# Mutating a nanobody against Pars_1056

The target is the UPF0282 protein Pars_1056 from *Pyrobaculum arsenaticum*.

Target sequence: MEILPVGEESLGVRSMCLYVETRDVRILFDAGVSLAPRRFGLPPHPRELERARSVRGEIVRLAQQADIITVSHYHRDHFTPWYPSVYMATDGETYKKVYGGKKVLMKSPADLNWSQRRRHYGLAKALQEAGAKAVYADGGEWRIGGTVIRASPPLWHGPAGSKTGRVIAFAVSDGEERLVFVPDVEGPVEPEPVAFLEEVKPTVVVVGGPPTYLGWELERALQRLTEIIDIGPHTLVLAHHLLRDLAWREKIEAVLQRAEKRGVRVATYAGLLGRKDELLEAMRRDLYAAEPAAAQPAEEGIDEGD

Starting nanobody, numbered sequentially along its chain: QVQLVESGGALVQPGGSLRLSCAASGFTFSEYAMRWYRQAPGKEREWVAGISSGGSYTSYEDSVKGRFTISRDDARNTVYLQMNSLKPEDTAVYYCAAYTYDSWGSTYDYWGQGTQVTVSS

Here is the predicted structure of the unmutated complex.
């Protein structure tokens, strides 16, 4: 199994895009990238805009090689929109280059909030226009040669009942490795994502960590991460929300110490690539202080997904 | 009292090299991003290069990319500009500046007095 990190906060953007190749299938997980329209009272810095365009180029290139593309949920950093956007680095043709002729495993529209229903409707129509073969993946299983792909039932995006809604996770087994992609569970906080992981018994876990930058209580998320470590993967990738905070390692130090004692490697996407973390959103004030930038009007609407 | 003092300006031939230094005092240097600006005769002051607090991000104006390198030594409260492959259009007074943003997006800045760089055959 070959694992290629594509986009994440440690790579300078909002994303969890991951490319996975087995002997039998090539999968691009969540082909999305975005930038926060406001952080510390500031719009994206030109360096962030340049990085988003670079990551979008890689998403397009890898999507053309992929057999399957996933949509775990309907937040804009997890899919490619059908319209031009500066903050998602798209033009009106980008979605055709990403989804054209592809099999798309996507979360069903059941139990979506109002804004996510609109995005689902728009994306479903765009996928049809691009000639994509979309399938609602919730709880499903697919066998492609020696590779098995499973989708979880809907999981909470953070605490149960959160306005952020629900996501699906994906497990991929090629007989040697078992990778689970668990986006935007914010830790996790709820027990159901851990129960899914315990059922799969993964060798590699890629998880959306807790949003440490929001100053929320972390006790439940730290407990869940300890439970994931105790399942015994050889690698735990902590991704996404926690990487919007320069102090993330300090805030989860107990989890890192447990992983070390258990022989579990903890990495970011940048760490998997042998690169230094580049937390550009968390550094936005520092970027503006070092480099003057002309004020830019926000192009993105206020309808940014949770 | 805040001070930024540039040094190292000189007359050099085209294609030559020069290293500018800016020594800082009177503020917490490590908390500030540092910038170099330049002003040629009859022109407006322009940004040349910048380095973040902590030194993890550097950026350059397009005409100097690949020729100039900004660096900082927080132990000595000093920022540097290494200038290579100098051209006549690099002739200017070079200014050091310190910048920071607060949590509300407001800016705070300090400026040096400048050092003259002349590139002439």
């Amino acid at each position: 199994m070959e694992i290629l990190p594509v986009g994440e906060e440690s790579l300078g953007v909002r994303s969890m895009c991951l490319y996975v190749e087995t002997r039998d299938v090539r999968i691009l997980f969540d082909a999305g990238v975005s930038l926060a329209p406001r952080r510390f009272g500031l719009p994206p810095h030109p360096r962030e805009l340049e990085r988003a365009r670079s990551v979008r180029g890689e998403i397009v290139r890898l999507a053309q090689q992929a057999d399957i593309i996933t949509v775990s949920h309907y937040h804009r950093d997890h899919f490619t929109p059908w319209y031009p956007s500066v903050y998602m680095a798209t033009d009106g043709e980008t979605y055709k280059k990403v989804y054209g002729g592809k099999k798309v495993l996507m979360k069903s529209p059941a139990d979506l909030n109002w804004s996510q229903r609109r995005r689902h409707y728009g994306l479903a129509k765009a996928l049809q226009e691009a000639g994509a073969k979309a399938v609602y993946a919730d709880g499903g299983e697919w066998r492609i040669g020696g590779t098995v792909i499973r989708a979880s039932p809907p999981l909470w995006h953070g605490p149960a009942g959160s306005k952020t809604g629900r996501v699906i996770a994906f497990a991929v087994s090629d007989g040697e490795e078992r990778l689970v992609f668990v986006p935007d569970v914010e830790g996790p906080v709820e027990p159901e994502p851990v129960a899914f992981l315990e059922e799969v018994k993964p060798t590699v876990v890629v998880v959306g960590g807790p949003p440490t930058y929001l100053g929320w209580e972390l006790e439940r998320a730290l407990q869940r991460l300890t439970e994931i470590i105790d399942i015994g993967p050889h690698t735990l990738v902590l991704a996404h929300h926690l990487l919007r905070d320069l102090a993330w390692r300090e805030k989860i130090e107990a989890v890192l110490q447990r992983a070390e004692k258990r022989g579990v490697r903890v990495a970011t996407y940048a760490g998997l690539l042998g690169r230094k973390d580049e937390l550009l959103e968390a550094m936005r004030r520092d970027l503006y202080a070092a480099e003057p930038a002309a004020a830019q009007p926000a192009e993105e609407g206020i309808d940014e997904g949770d | 009292q805040v001070q930024l003092v540039e040094s190292g300006g000189a007359l050099v031939q085209p294609g030559g090299s020069l290293r500018l230094s800016c020594a800082a005092s009177g503020f917490t240097f490590s908390e500030y991003a540092m910038r170099w600006y330049r002003q040629a005769p009859g022109k407006e002051r322009e940004w040349v290069a910048g380095i973040s607090s902590g030194g993890s991000y550097t950026s350059y104006e397009d005409s100097v990319k690949g020729r100039f390198t900004i660096s900082r030594d927080d132990a000595r409260n000093t920022v540097y500009l290494q200038m290579n492959s100098l051209k006549p259009e690099d002739t200017a007074v070079y200014y050091c500046a310190a910048y920071t943003y607060d949590s509300w997006g407001s800016t705070y800045d300090y400026w040096g007095q400048g050092t003259q760089v002349t590139v002439s055959s």

Every structure and effect described here comes from computing and comparing predicted interfaces, not from measurement.

## W104S+T107Y

Problem: In the binder's CDR3, a tryptophan shrinks to serine and a threonine becomes tyrosine. How does this variant compare with the start?

Solution: It is predicted to bind far more tightly and becomes the running best. The starting nanobody cannot be placed reliably on the target, whereas this one docks with S104 grazing target F40 and G41. Y107 makes no lasting contact, and this comparison alone cannot divide the credit.

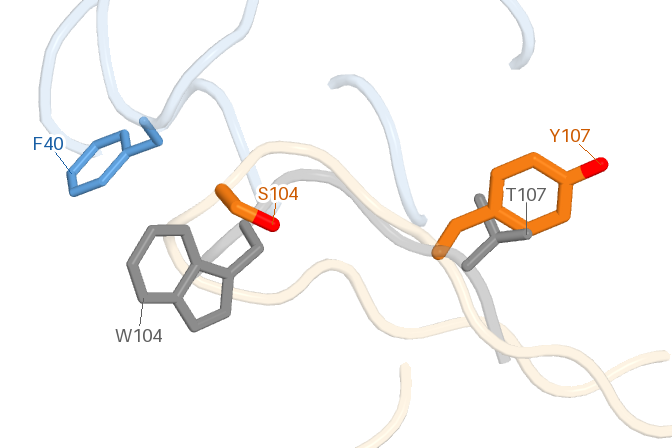
W104S+T107Y near target F40, with old side chains in gray, new ones in orange and target residues in blue. These views use one predicted model apiece and draw its polar contacts as dashes; the text counts only contacts that most of the models share.

## A33S

Problem: What follows from adding a hydroxyl to A33 in CDR1?

Solution: The mutation is computed to be unfavorable and is dropped. Both alanine and serine rest against target A289 and A290, so the cost may come from putting a polar group beside their methyls. Binder Y57 and S59 gain hydrogen bonds to target R47, but Y57 loses its packing there, and binder K65 brings a like charge close.

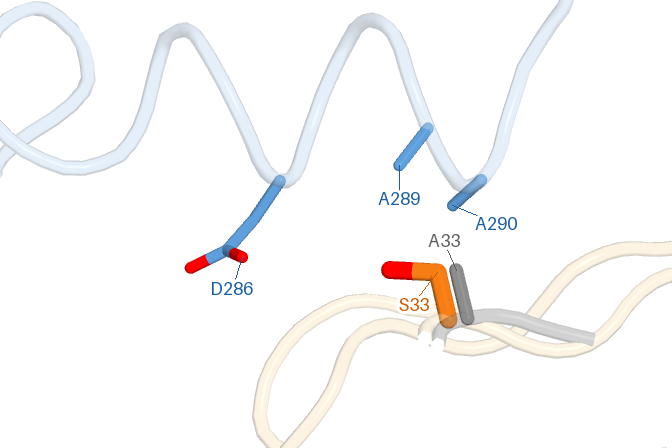
A33S with target D286, A289 and A290.

## Y107T

Problem: What happens if CDR3 position 107 returns to threonine while S104 stays?

Solution: Binding is predicted to diminish sharply, so Y107 is kept. Neither residue holds onto the target, yet the backbone hydrogen bond between binder G105 and target F40 disappears. The tyrosine may act indirectly, supporting the loop shape that allows this bond.

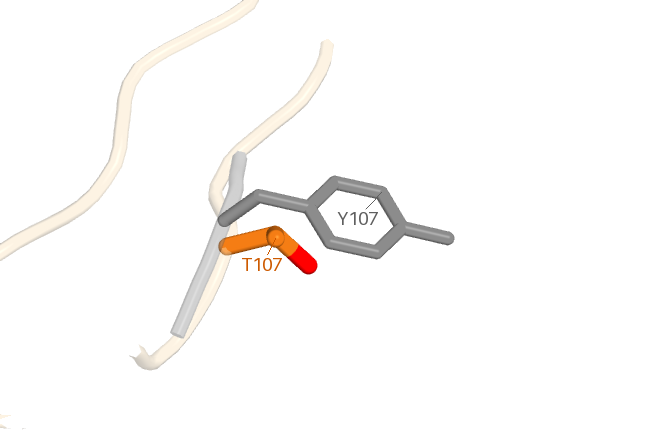
Y107T, with no target residue near enough to draw.

## E31S

Problem: Does exchanging a CDR1 glutamate for a neutral serine matter?

Solution: The mutation is predicted to be tolerated, without gain, and the running best keeps E31. Neither side chain engages the target consistently, which probably explains why the charge matters so little.

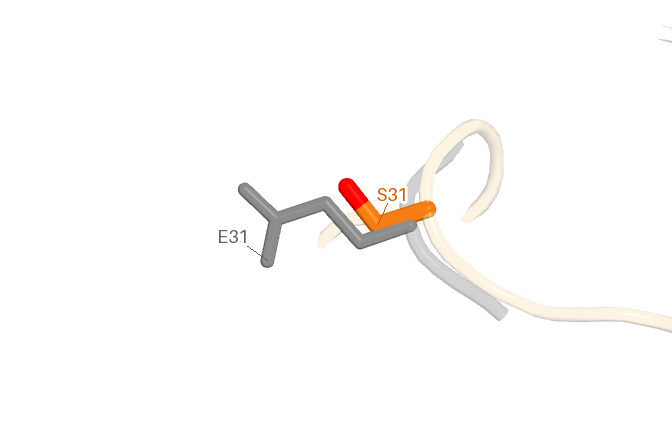
E31S, with no target residue within drawing range.

## A33S+T100Y

Problem: How does the CDR1 serine fare when paired with a new tyrosine in CDR3?

Solution: The pair is predicted to be severely damaging and is discarded. In the running best, A33 lies against target A289 and A290, while T100 has no regular partner. The variant has no reliable docking, so contacts cannot show what T100Y adds to the known cost of A33S.

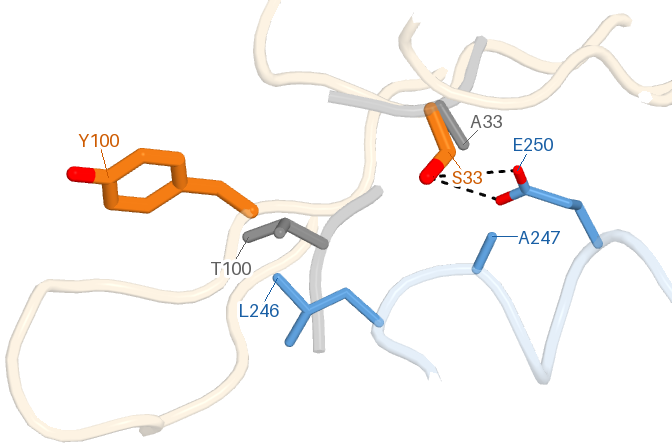
A33S+T100Y with target L246, A247 and E250, the old binder overlaid on the new pose.

## A98R+Y107T

Problem: A long, charged arginine enters CDR3 as position 107 reverts to threonine. What is the effect?

Solution: The variant is predicted to destabilize the complex greatly and is not kept. Neither A98 nor Y107 steadily touches the target, yet without them the binder's placement becomes uncertain. Y107T is very costly alone, so all that can be said of A98R is that it provides no rescue.

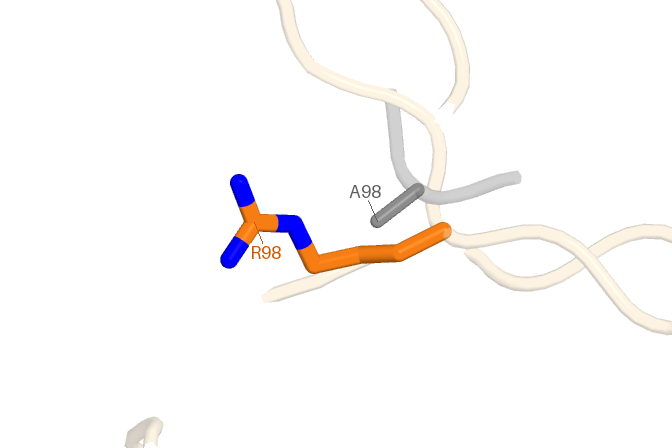
A98R, with no target residue close enough to show.

## S53R+T100Y+S103E

Problem: CDR2 gains an arginine, and CDR3 a tyrosine and a glutamate. How does the complex respond?

Solution: This combination is predicted to boost binding and becomes the running best. Where S53 has no partner, R53 forms a salt bridge with target D286, though it also nears the like charge of target R285. Y100 now brushes target R285, and E103 keeps the serine's light contacts with target F40, G41 and R285.

Elsewhere, binder Y101 gains a backbone hydrogen bond to target R285, and binder Y57 bonds to target R47, which binder K65 also approaches. The salt bridge is a plausible source of the gain, but no mutation is isolated.

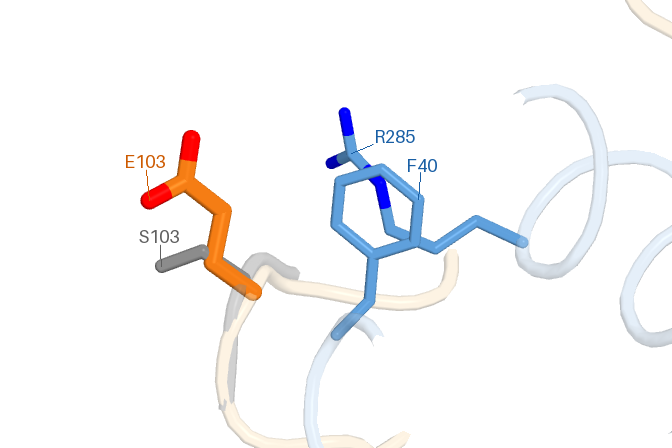
S103E with target F40 and R285.

## R35H+Y57M+E103I

Problem: What comes of placing histidine in CDR1, methionine in CDR2 and isoleucine in CDR3?

Solution: The result is computed to be highly unfavorable, and the running best stands. No trustworthy pose remains. Beforehand, binder R35 hydrogen-bonds to the backbone of target Y288 and A289 and leans on target A290 and P292. Binder Y57 bonds to target R47 and E291 and covers target L287 and A290, while E103 makes only glancing contacts. Histidine probably lacks arginine's reach, and methionine has no hydroxyl, but the blame cannot be assigned to one mutation.

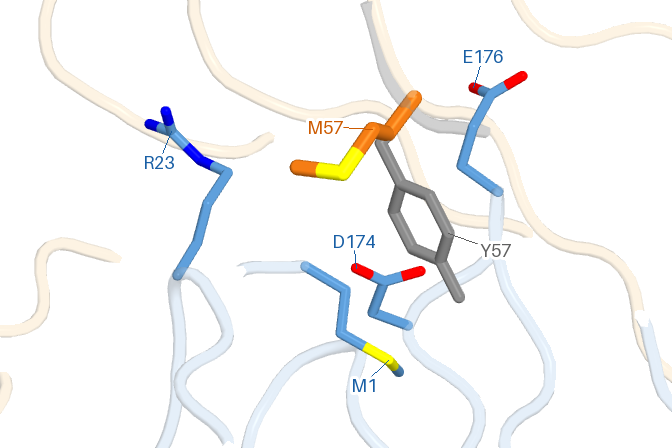
Y57M with target M1, R23, D174 and E176, the old binder overlaid on the new pose.

## G54S+E103S

Problem: What if serines replace a CDR2 glycine and the CDR3 glutamate?

Solution: The variant is predicted to bind slightly more weakly and is set aside. Position 54 has no persistent contact either way, and S103 skims target F40, G41 and R285 as E103 does. Binder Y101 loses its backbone hydrogen bond to target R285. Removing a negative charge near that arginine may contribute, as may losing glycine's flexibility.

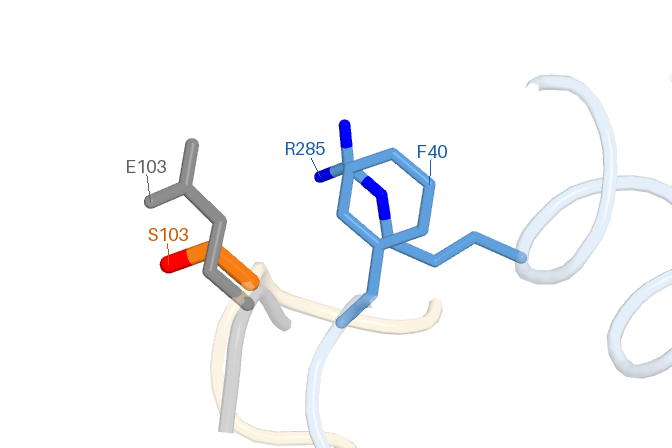
E103S with target F40 and R285.

## S59H+D102Y+E103D+S104V

Problem: A CDR2 histidine accompanies three consecutive CDR3 mutations. How does this variant fare?

Solution: It is predicted to be very damaging and is not carried forward. In the running best, S59 sits against target E291, and binder residues 102 to 104 lightly touch the patch formed by target F40, G41 and R285. The variant cannot be docked with confidence. Added bulk or the lost charge of D102 could be responsible, but the effects are inseparable.

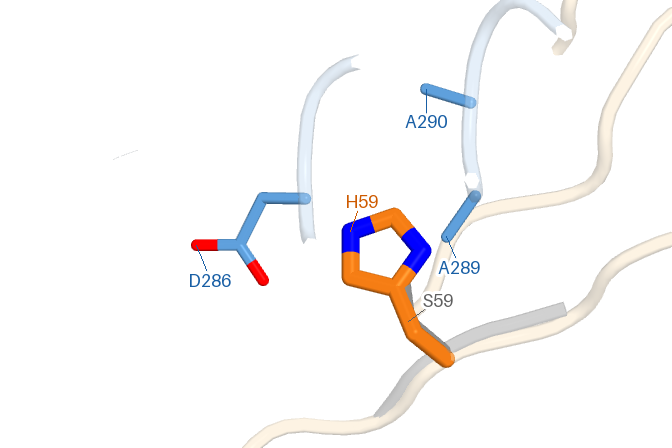
S59H with target D286, A289 and A290, the old binder overlaid on the new pose.

## Y100W+S106T+Y108F

Problem: Three CDR3 residues are exchanged for chemical relatives. What results?

Solution: Together they are predicted to diminish binding, and none is kept. W100 only grazes target R285, like Y100, and positions 106 and 108 remain unengaged. Binder E103 settles against target F40, S59 bonds to target R47, and K65 moves away from that arginine. However, target A290 loses both its packing with binder R35 and its backbone hydrogen bond with binder W47, which may outweigh those gains.

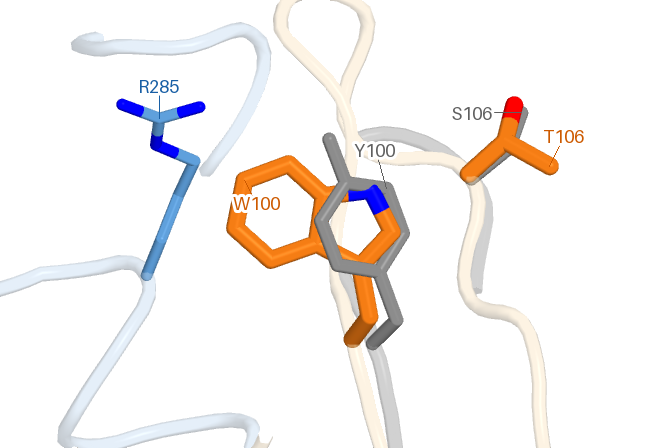
Y100W+S106T with target R285.

## A33G+S56T+K65R+S106T

Problem: CDR1 loses a methyl, CDR2 and CDR3 each gain one, and a framework lysine becomes arginine. What is the net effect?

Solution: The set is predicted to be slightly advantageous and becomes the running best. G33 gives up alanine's packing and merely brushes target A289, while binder S52 gains contact with target D286. T56 skims target M283 as serine does, and position 106 still has no partner. Unlike K65, R65 is not held near target R47, which may ease repulsion, though no single mutation can be credited.

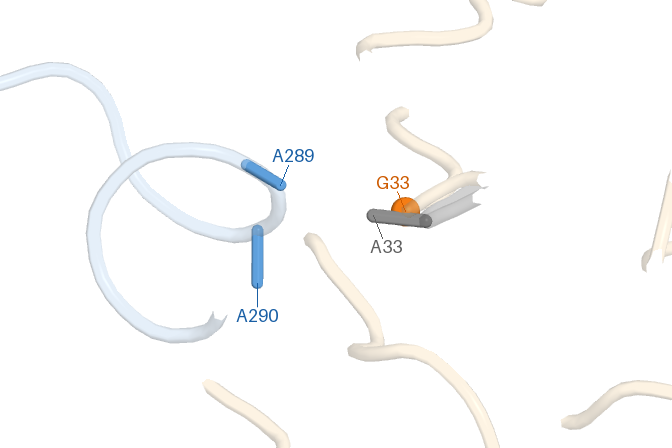
A33G with target A289 and A290.

## G33A+G55D

Problem: What happens when alanine returns to CDR1 and an aspartate enters CDR2?

Solution: The pair is computed to be about neutral, so the running best is unchanged. A33 fits against target A289 and binder S59 bonds to target R47, but binder S52 loses contact with target D286. Position 55 stays unengaged. These small shifts may cancel.

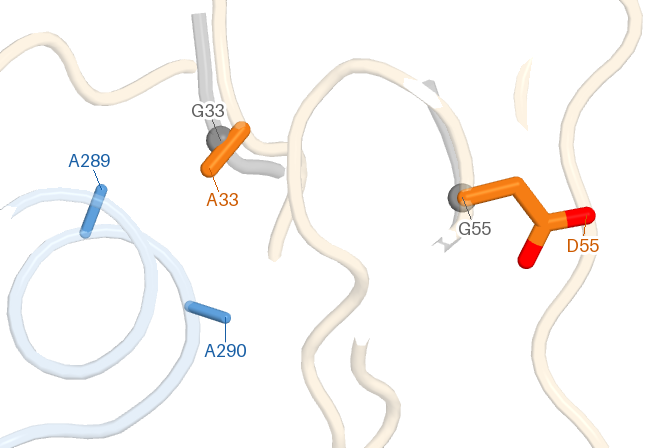
G33A+G55D with target A289 and A290.

## T56S+E61A+T106K

Problem: CDR2 regains a serine, the framework loses an acid and CDR3 gains a lysine. Does the prediction move?

Solution: The mutations are predicted to be tolerated but bring no benefit, and they are not adopted. Position 56 touches target M283 lightly with either side chain. Positions 61 and 106 have no stable partner before or after, consistent with the flat result.

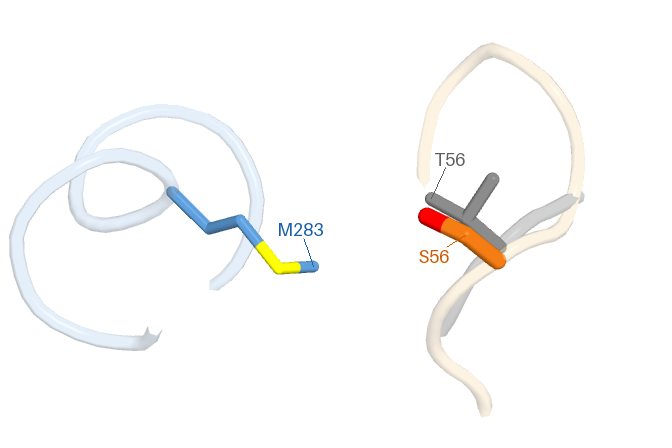
T56S with target M283.

## T58K+E61A+D62R+R65K+T106K

Problem: Mutations across CDR2, the framework and CDR3 make the binder considerably more positive. How does it fare?

Solution: This variant is predicted to stabilize the complex slightly and becomes the running best. None of these positions contacts the target steadily, before or after, so contacts do not explain the gain. Longer-range attraction to acidic target residues is one possibility, although the smaller charge shift in the previous variant shows no benefit.

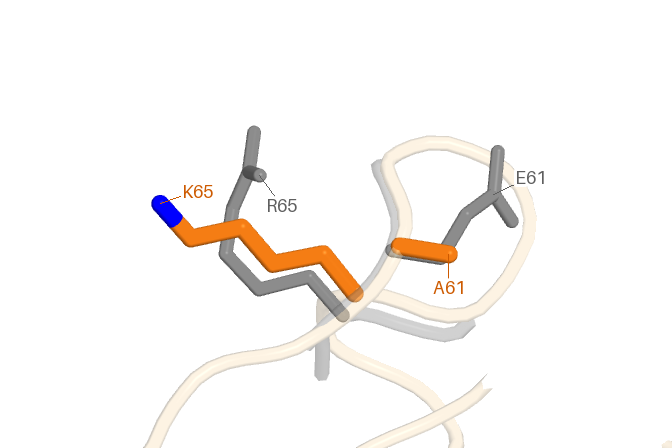
R65K+E61A, with no target residue near enough to draw.

## Y101W

Problem: What does exchanging this CDR3 tyrosine for a larger aromatic do?

Solution: The variant is predicted to bind more weakly, so Y101 stays. Both rings nestle against target L42, R285, Y288 and A289, and binder K65 now comes close to target R47. With the ring's partners unchanged, the cause is uncertain. The indole may fit less well, or the nearby like charges may repel.

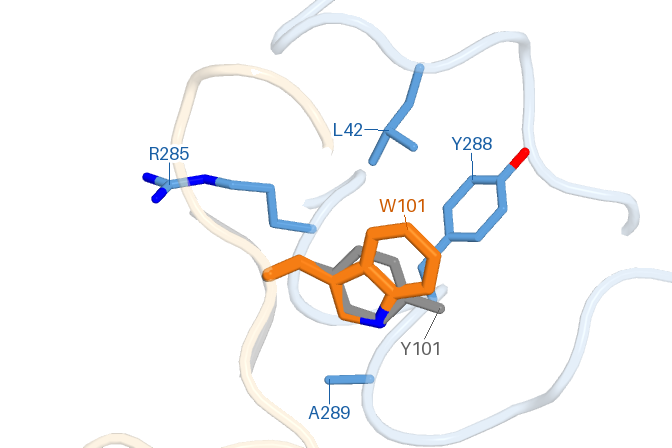
Y101W with target L42, R285, Y288 and A289.

## T56V+Y57L

Problem: Two neighboring CDR2 residues lose their hydroxyls and become aliphatic. What follows?

Solution: The exchange is predicted to be tolerated, with no clear change, and the running best is retained. V56 presses more closely on target M283. L57 meets target M283 and L287, giving up tyrosine's contacts with target R47 and A290 and its hydrogen bond to target E291. Binder S59 also lets go of target E291, and S52 of target D286, while Y101 gains a backbone hydrogen bond to target R285. That bond and the new hydrophobic contacts may offset the losses.

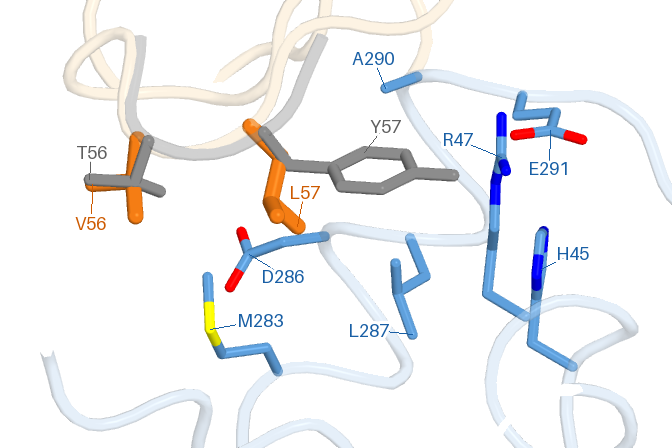
Y57L+T56V with target H45, R47, M283, D286, L287, A290 and E291.

## The mutations carried forward

The overall best is the variant produced by T58K+E61A+D62R+R65K+T106K. It is predicted to bind far more tightly than the start, through a confidently modelled interface. In total it carries A33G+S53R+S56T+T58K+E61A+D62R+T100Y+S103E+W104S+S106K+T107Y.

Final sequence: QVQLVESGGALVQPGGSLRLSCAASGFTFSEYGMRWYRQAPGKEREWVAGISRGGTYKSYARSVKGRFTISRDDARNTVYLQMNSLKPEDTAVYYCAAYYYDESGKYYDYWGQGTQVTVSS

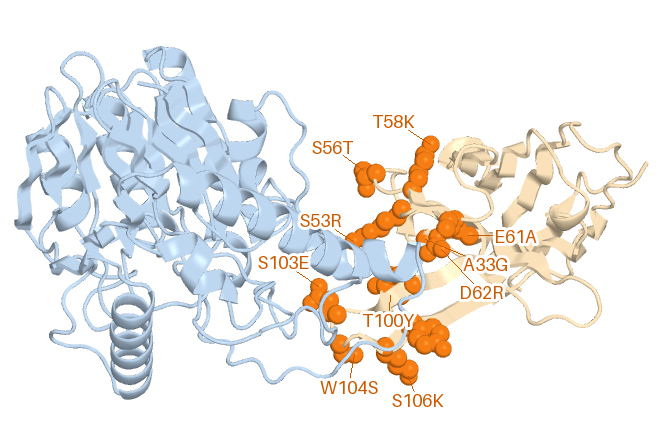
The whole final complex, with the target in pale blue, the binder in pale orange and side chains that differ from the start as orange spheres.

## What this target wants from a binder

The predictions favor a binder that grips target residues R285 to P292 and reaches the loop around target F40 and L42. Binder R35 and W47 supply long or bulky hydrogen-bond donors to the backbone of target Y288 to A290, and both lie against target P292. Binder Y99 and Y101 cover target A289, with tyrosine preferred to tryptophan at 101. Complementary charges also appear to suit this stretch: in the final model, binder R53 pairs with target D286 and binder E103 with target R285.

Binder Y57 and S59 hydrogen-bond to target E291, though aliphatic residues at 56 and 57 do about as well, apparently by using target M283 and L287. Tyrosine is strongly favored over threonine at binder position 107, possibly because it positions the G105 backbone against target F40. Binder position 33 accepts glycine or alanine, and position 31 accepts glutamate or serine.

The predictions argue against A33S, Y107T and Y101W individually. They also disfavor the combinations that replace binder R35 with Y57 and E103, rewrite S59 with residues 102 to 104, or loosen the hold on target A290.